# Reshaping a nanobody against alpha-hemoglobin-stabilizing protein

The surface this nanobody covers on alpha-hemoglobin-stabilizing protein is mostly helical. It presents a cluster of aromatic and aliphatic side chains, with polar and charged groups among and around them.

Target sequence: MALIQTNKDLISKGIKEFNILLNQQVFSDPAISEEAMVTVVNDWVSFYINYYKKQLSGEQDEQDKALQEFRQELNTLSASFLDKYRNFLKSS

Starting binder: QLQLVESGGGLVQAGGSLRLSCTASGSIGTAGWFRQGPGKEREFVAVISWSVGTAMYVDSVKGRFTISRDNAKNTLYLQMNSLKSEDTAVYYCAAVDRYDLDSLYWGKGTRVTVSS

Predicted starting complex, target first:
């Protein structure tokens, strides 16, 4: 199947994929501190940002705008995930 | 420049196991595996935070595949157990440099064929 992609469509796909992956995580190891989990999530975000950044096209300011939106949305998802992890640690 | 070299692919019977390796030439911040099956789009398989070692997996491989790393060897692994024909693909490692977060590097890929 051929994909017709704009920068907006690409980051929407990446946001959806990242959200699905985060929602599939099962917390089981309370030895991982909240601080360590922040590092983990930031590493995962960096991986996804870089994967999609290489696929952007068009004028530089349009690419920069798409990346800003993508980073903002991934950070929002990450904050929600980290709230869930903090609650897991409290109940462990 | 971060260089990545995969190995460990091959032909295996369904239900079998393989271990893929990916050796890096420099500092890794995060690393993962993608795969591309015949006539399919490239898909995410797994990613690991290099410093902490915590991983995410696509749902279709959970319980069967394990991503890991060996800091001393600067090497990423993918242990693949209970292989199925749908796991047939070229497997690519990818990594973000620890000190250059604007760059993602890819290996050339290693082919895995699962026969029934």
């Amino acid at each position: 199947m051929a994909l017709i992609q704009t920068n907006k469509d690409l980051i929407s796909k990446g946001i959806k994929e990242f959200n699905i992956l985060l929602n599939q995580q099962v917390f089981s190891d309370p030895a991982i501190s909240e601080e360590a989990m922040v590092t983990v999530v930031n590493d995962w975000v960096s991986f996804y940002i870089n994967y999609y950044k290489k696929q952007l096209s068009g004028e530089q300011d349009e690419q920069d705008k798409a990346l800003q939106e993508f980073r903002q949305e991934l950070n929002t998802l990450s904050a929600s995930f980290l709230d869930k992890y903090r609650n897991f640690l409290k109940s462990s | 420049q971060l260089q990545l070299v995969e190995s460990g692919g091959g032909l295996v019977q369904a239900g079998g196991s393989l271990r893929l390796s990916c050796t890096a030439s420099g500092s890794i911040g995060t690393a993962g595996w993608f795969r591309q099956g015949p006539g399919k789009e490239r898909e995410f398989v797994a990613v690991i935070s290099w410093s902490v070692g915590t991983a995410m997996y696509v749902d279709s491989v959970k319980g069967r595949f394990t991503i890991s790393r060996d800091n001393a060897k600067n090497t990423l692994y993918l242990q693949m157990n209970s292989l199925k024909s749908e796991d047939t693909a070229v497997y690519y490692c990818a990594a973000v440099d620890r000190y250059d977060l604007d760059s993602l590097y890819w290996g050339k890929g290693t082919r895995v064929t699962v026969s029934s």

All structures and binding outcomes here come from computed predictions, and none has been measured. Residues are numbered sequentially along each chain, without an antibody numbering scheme. Each design changes the reference, meaning the best binder so far, beginning with the starting sequence.

## T54S and D102S

Q: Binder Thr54 rests against target Val40 and Trp44, while binder Asp102 only grazes target Asn50 and Lys53. Is binding worse with serine at both positions?

A: Yes, it is predicted to be far worse. Ser54 keeps Val40 but loses Trp44, and binder Val52 leaves target Thr39. Threonine's missing methyl group may matter, though both changes could contribute.

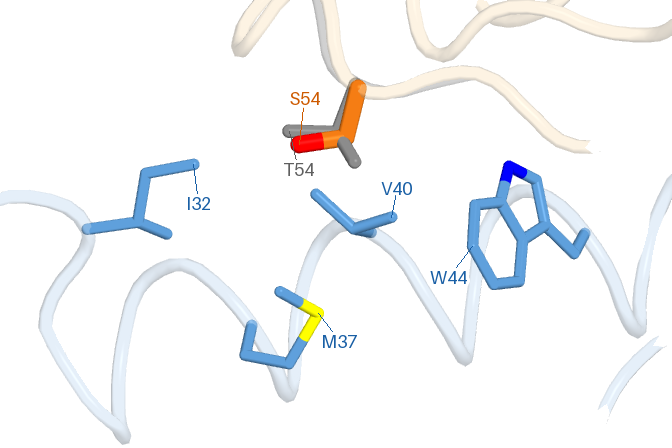
T54S beside target Val40 and Trp44, with the old side chain gray, the new one orange and target residues blue. These views use one predicted model apiece and draw its polar contacts as dashes; the description keeps to bonds found in a majority of the models.

## S49N and M56Y

Q: Binder Ser49 touches target Val40 and hydrogen-bonds to Asp43. Binder Met56 lies against target Leu21, Gln25 and Trp44. How does a design with asparagine and tyrosine here fare?

A: It fares far worse in the prediction, with no reliable pose. Both side chains grow, so crowding is plausible.

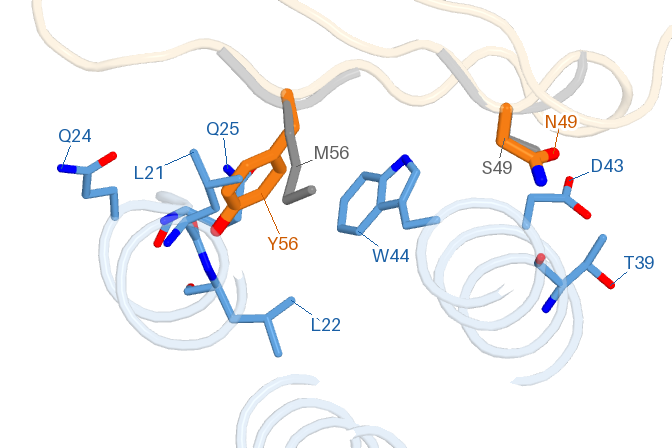
S49N and M56Y laid onto the reference pose, near target Leu21, Asp43 and Trp44.

## S49K and T54N

Q: Binder Ser49 and Thr54 share target Val40, and touch Asp43 and Trp44 respectively. Are lysine and asparagine an improvement?

A: No, they are a large predicted step backward, and the binder's placement is uncertain. Lysine may be too long, and asparagine too polar for its hydrophobic neighbors.

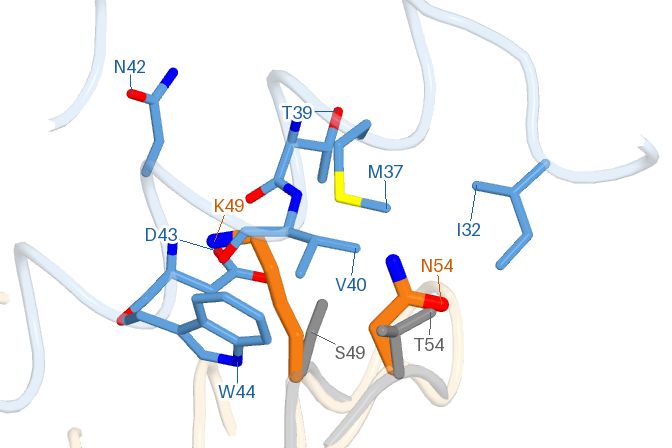
S49K and T54N laid onto the reference pose, near target Val40, Asp43 and Trp44.

## M56Y and L101S

Q: Binder Met56 meets target Leu21, Gln25 and Trp44, and binder Leu101 makes a backbone hydrogen bond to target Asn50. Do tyrosine and serine weaken binding?

A: Yes, predicted binding is much weaker. No dependable pose emerges, but a rigid ring may fit poorly where flexible methionine sits.

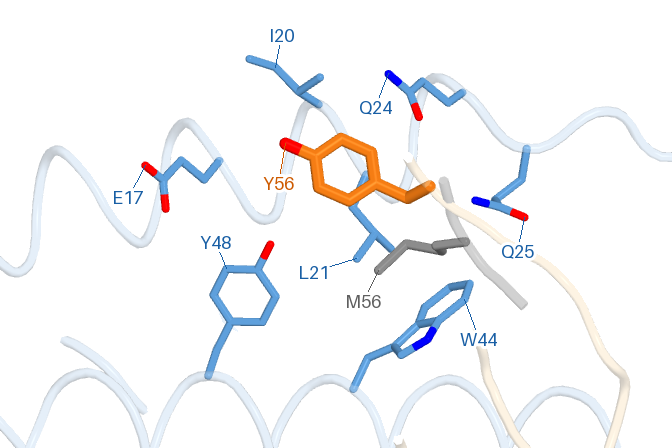
M56Y among target Leu21, Gln24, Gln25 and Trp44.

## T30V and D102Y

Q: Binder Thr30 sits against target Asp43 and Phe47, while binder Asp102 brushes target Asn50 and Lys53. How do valine and tyrosine fare?

A: They are predicted to fare far better, and this design becomes the reference. Val30 keeps the same partners, and Tyr102 gains a backbone hydrogen bond to Lys53. Valine trades a hydroxyl for a methyl at nearly the same size, which probably suits the Phe47 ring, though either change could drive the gain.

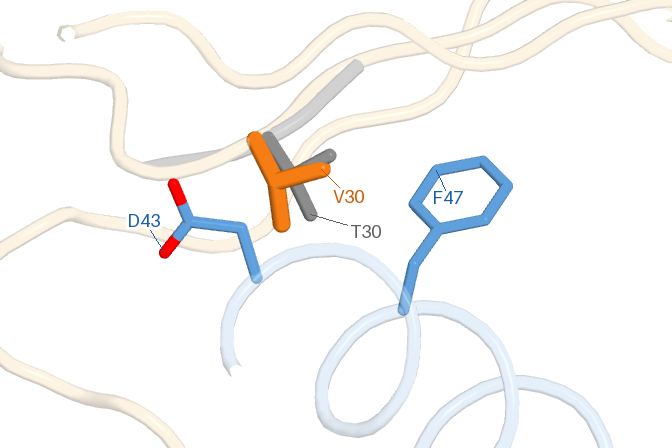
T30V beside target Asp43 and Phe47.

## T54V and Y102D

Q: Binder Thr54 contacts target Val40 and Trp44, with a backbone hydrogen bond to the latter. Binder Tyr102 has its backbone bond to target Lys53. Is valine at 54, with aspartate back at 102, an improvement?

A: Yes, a predicted improvement, and both changes carry forward. All these contacts persist, so the Lys53 bond does not require tyrosine. Valine plausibly offers Val40 and Trp44 a more hydrophobic surface.

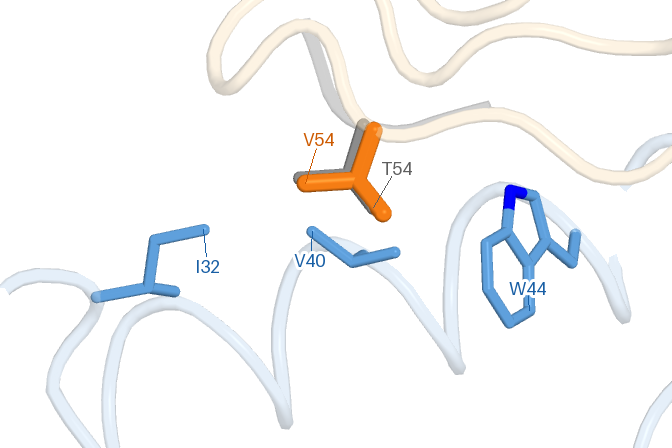
T54V near target Ile32, Val40 and Trp44.

## V30I and S49M

Q: Binder Val30 touches target Asp43 and Phe47, and binder Ser49 hydrogen-bonds to that same aspartate. Is binding worse with isoleucine and methionine?

A: Yes, the computed result is far worse, without a trustworthy pose. Both changes add bulk near Asp43, and methionine has no hydroxyl to offer it, so either could be responsible.

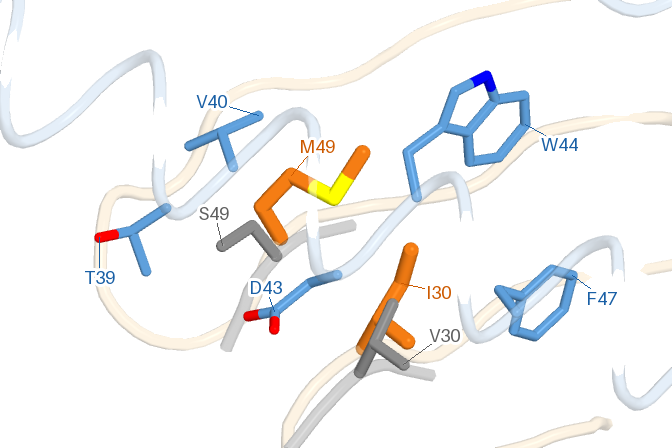
V30I and S49M near target Val40, Asp43 and Phe47.

## S51L and A55Y

Q: Binder Ser51 scarcely reaches target Thr39 and Asp43, and binder Ala55 skims target Gln25 and Trp44. How do the larger leucine and tyrosine fare?

A: They fare worse in the model. Leu51 only brushes Thr39, while Tyr55 adds a backbone hydrogen bond to Gln25. These contacts do not explain the decline.

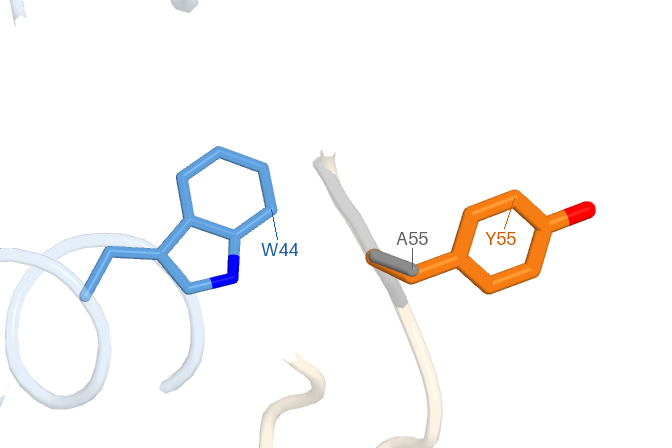
A55Y beside target Trp44.

## M56Y and L101S on the updated reference

Q: Binder Met56 now nestles against target Phe18, Leu21 and Trp44, and binder Leu101 retains its backbone bond to target Asn50. Are tyrosine and serine an improvement in this setting?

A: No, predicted binding falls sharply. Ser101 keeps the bond, but Tyr56 touches target Leu21 and Gln24, abandoning both aromatic partners. Binder Glu41 loses its salt bridge to target Lys13, and binder Phe44 leaves target Phe47 and Tyr48. The new ring may be displacing neighboring parts of the interface.

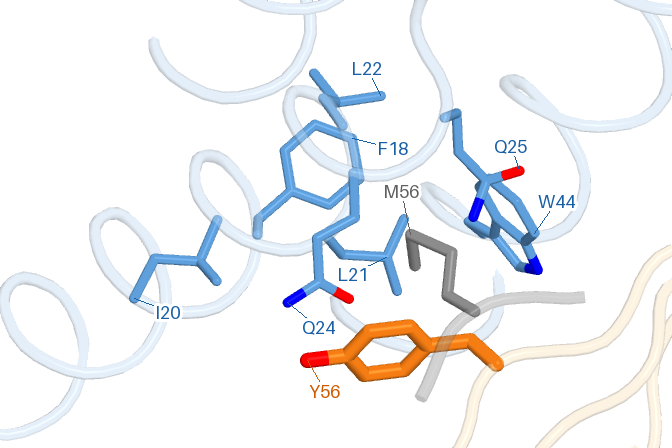
M56Y among target Phe18, Leu21, Gln24 and Trp44.

## A31T and L104M

Q: Binder Ala31 grazes target Phe47, while binder Leu104 fits against target Phe47, Asn50 and Tyr51. Do threonine and methionine make a worse binder?

A: Yes, it is expected to bind worse. Both positions keep their partners, so the contacts leave the cause unclear.

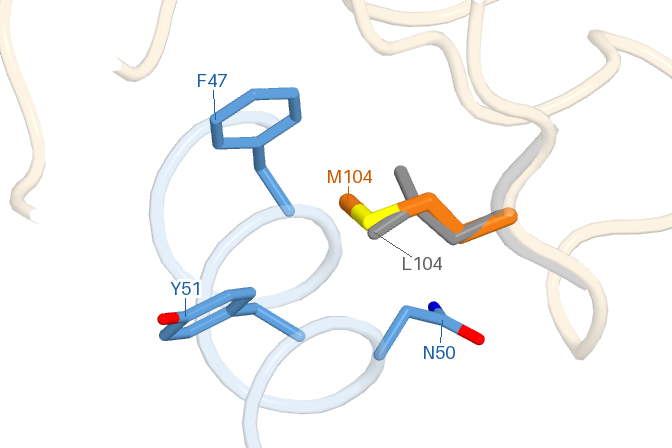
L104M beside target Phe47, Asn50 and Tyr51.

## V30M and D102N

Q: Binder Val30 meets target Asp43 and Phe47, and binder Asp102 has a backbone bond to target Lys53. How do methionine and asparagine fare?

A: Far worse, by prediction. Met30 additionally reaches target Trp44, but Asn102 loses the Lys53 bond. Binder Ser49 loses its bond to Asp43, and binder Phe44 parts from target Phe47 and Tyr48. The longer side chain at 30 may push the surfaces out of register.

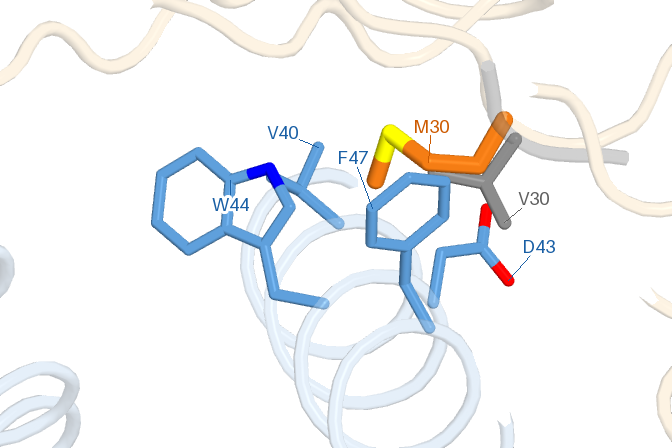
V30M near target Asp43, Trp44 and Phe47.

## G32T and L104A

Q: Binder Gly32 hardly contacts target Phe47, whereas binder Leu104 covers target Phe47, Asn50 and Tyr51. Are threonine and alanine an improvement?

A: No, they bring a large computed setback. Thr32 now presses on Phe47, but Ala104 retains only Asn50. Binder Phe44 and Val47 also lose Phe47. Alanine is probably too short to replace leucine against the two rings.

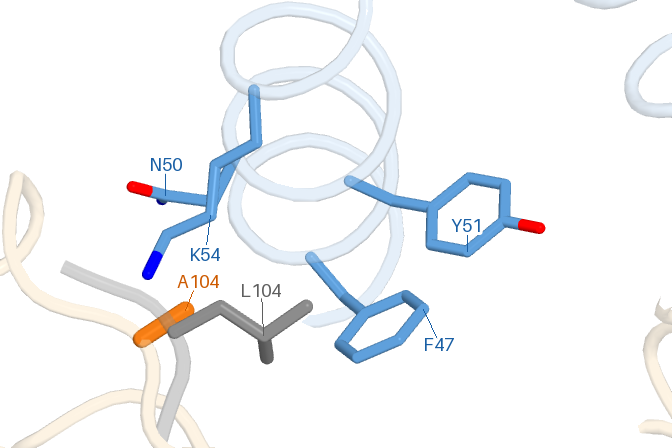
L104A beside target Phe47, Asn50 and Tyr51.

## V47L and M56D

Q: Binder Val47 lies on target Trp44 and Phe47, and binder Met56 on target Phe18, Leu21 and Trp44. Is binding worse with leucine and aspartate?

A: Yes, modelled binding is worse. Leu47 keeps its partners, while Asp56 loses Phe18 and hydrogen-bonds to target Gln25 and Trp44. Other contacts shift both ways, with binder Val54 gaining target Ile32 but losing its backbone bond. The new bonds may not repay the cost of placing a charge among hydrophobic groups.

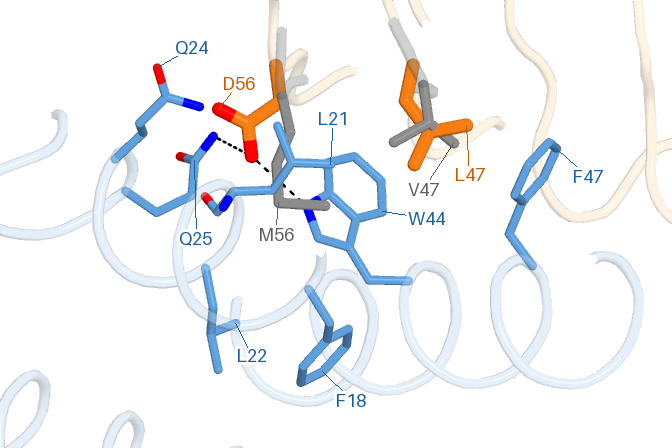
V47L and M56D near target Phe18, Gln25, Trp44 and Phe47.

## G29K and L101S

Q: Binder Gly29 only just reaches target Asp43, and binder Leu101 makes its backbone bond to target Asn50. How do lysine and serine fare?

A: They fare better in the prediction, making this the new reference. Lys29 lies against target Asp43 and Ser46 and forms a salt bridge with the aspartate. Ser101 keeps the backbone bond, while binder Val96 loses target Phe47. The charge pairing is a likely contributor, although its effect is not isolated.

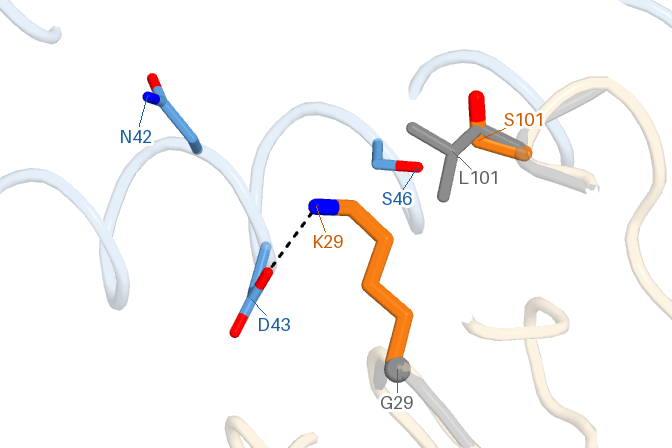
G29K and L101S, with target Asn42, Asp43 and Ser46.

## S49K and S103R

Q: Binder Ser49 touches target Val40 and hydrogen-bonds to Asp43, while binder Ser103 has a backbone bond to target Asn50. Are lysine and arginine an improvement?

A: No, they are predicted to be a big step backward. Lys49 forms a salt bridge with Asp43, but Arg103 loses the Asn50 bond. Binder Val52 leaves target Ala36 and Thr39, and binder Lys29 leaves target Ser46. The extra bulk seems to cost more than the salt bridge provides.

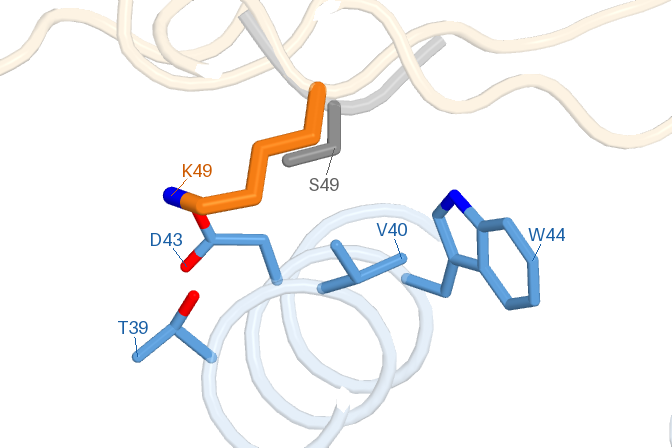
S49K near target Thr39, Val40 and Asp43.

## V30T and M56Y

Q: Binder Val30 rests on target Asp43 and Phe47, and binder Met56 on target Phe18, Leu21 and Trp44. Do threonine and tyrosine weaken binding?

A: Yes, greatly, according to the prediction. Thr30 keeps its partners, while Tyr56 exchanges Phe18 for target Leu22 and Gln25. Binder Phe44 loses target Phe47 and Tyr48, and binder Val54 loses its backbone bond. Both polarity at 30 and bulk at 56 may hurt.

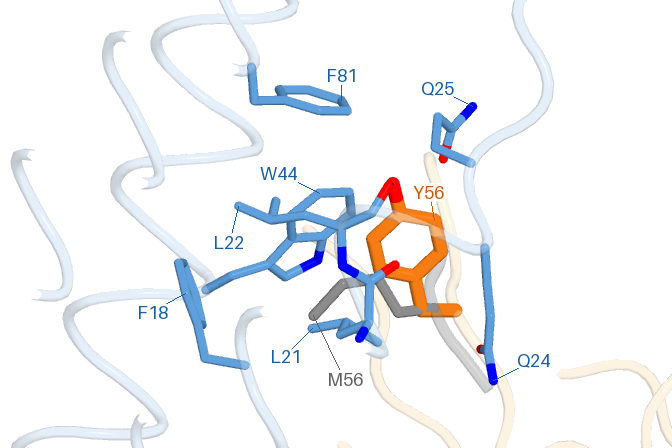
M56Y among target Phe18, Leu21, Leu22, Gln25 and Trp44.

## K29L and M56Y

Q: Binder Lys29 pairs with target Asp43 and touches Ser46, while binder Met56 contacts target Phe18, Leu21 and Trp44. How do leucine and tyrosine fare?

A: They are expected to fare far worse. Leu29 still touches Asp43 but loses Ser46 and the salt bridge. Tyr56 hydrogen-bonds to target Gln24 but loses Phe18, and binder Val54 again loses its backbone bond. Lost charge pairing and disturbed packing probably both contribute.

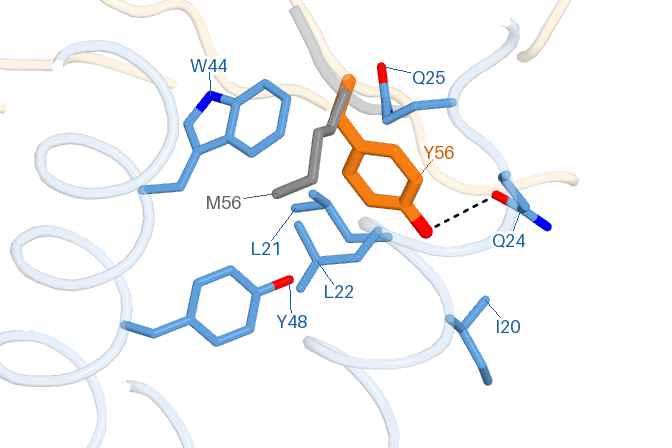
M56Y among target Leu21, Gln24, Trp44 and Tyr48.

## The best design: G29K, T30V, T54V and L101S

The reference reached with G29K and L101S is the best overall. It is predicted to bind far better than the start, with a confidently modelled interface.

Final sequence: QLQLVESGGGLVQAGGSLRLSCTASGSIKVAGWFRQGPGKEREFVAVISWSVGVAMYVDSVKGRFTISRDNAKNTLYLQMNSLKSEDTAVYYCAAVDRYDSDSLYWGKGTRVTVSS

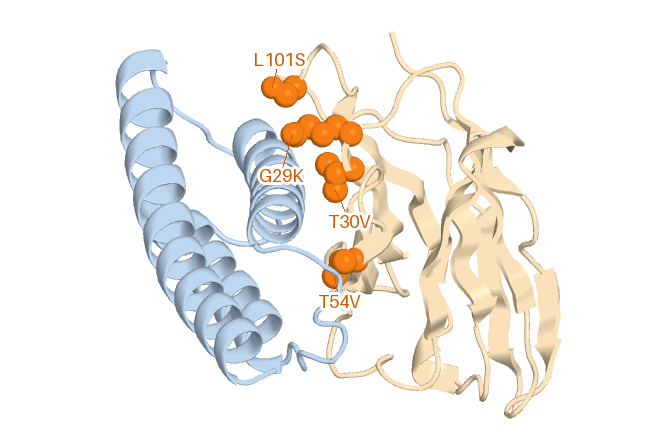
The final complex, with the target pale blue, the binder pale orange and side chains that differ from the start as orange spheres.

## What this target wants

Because changes come in pairs, preferences at single positions are inferences. The predictions favor close hydrophobic cover for target Trp44, Phe47 and Tyr51. On the binder, that means compact valines at 30 and 54, flexible methionine at 56 and leucine at 104, supported by Phe34, Phe44, Val47 and Trp106.

Around that core, they favor a small hydrogen-bonding serine at binder position 49 and a positive lysine at 29, both facing target Asp43. Binder positions 101 to 103 hold target Asn50 and Lys53 through backbone bonds, which survive some side-chain changes at 101 and 102.

The predictions disfavor designs with larger residues at binder positions 30 or 49, serine or asparagine at 54, tyrosine or aspartate at 56, and alanine or methionine at 104. Several of these gain a hydrogen bond or salt bridge and still rank lower, so a new contact looks most useful when the surrounding packing stays largely intact.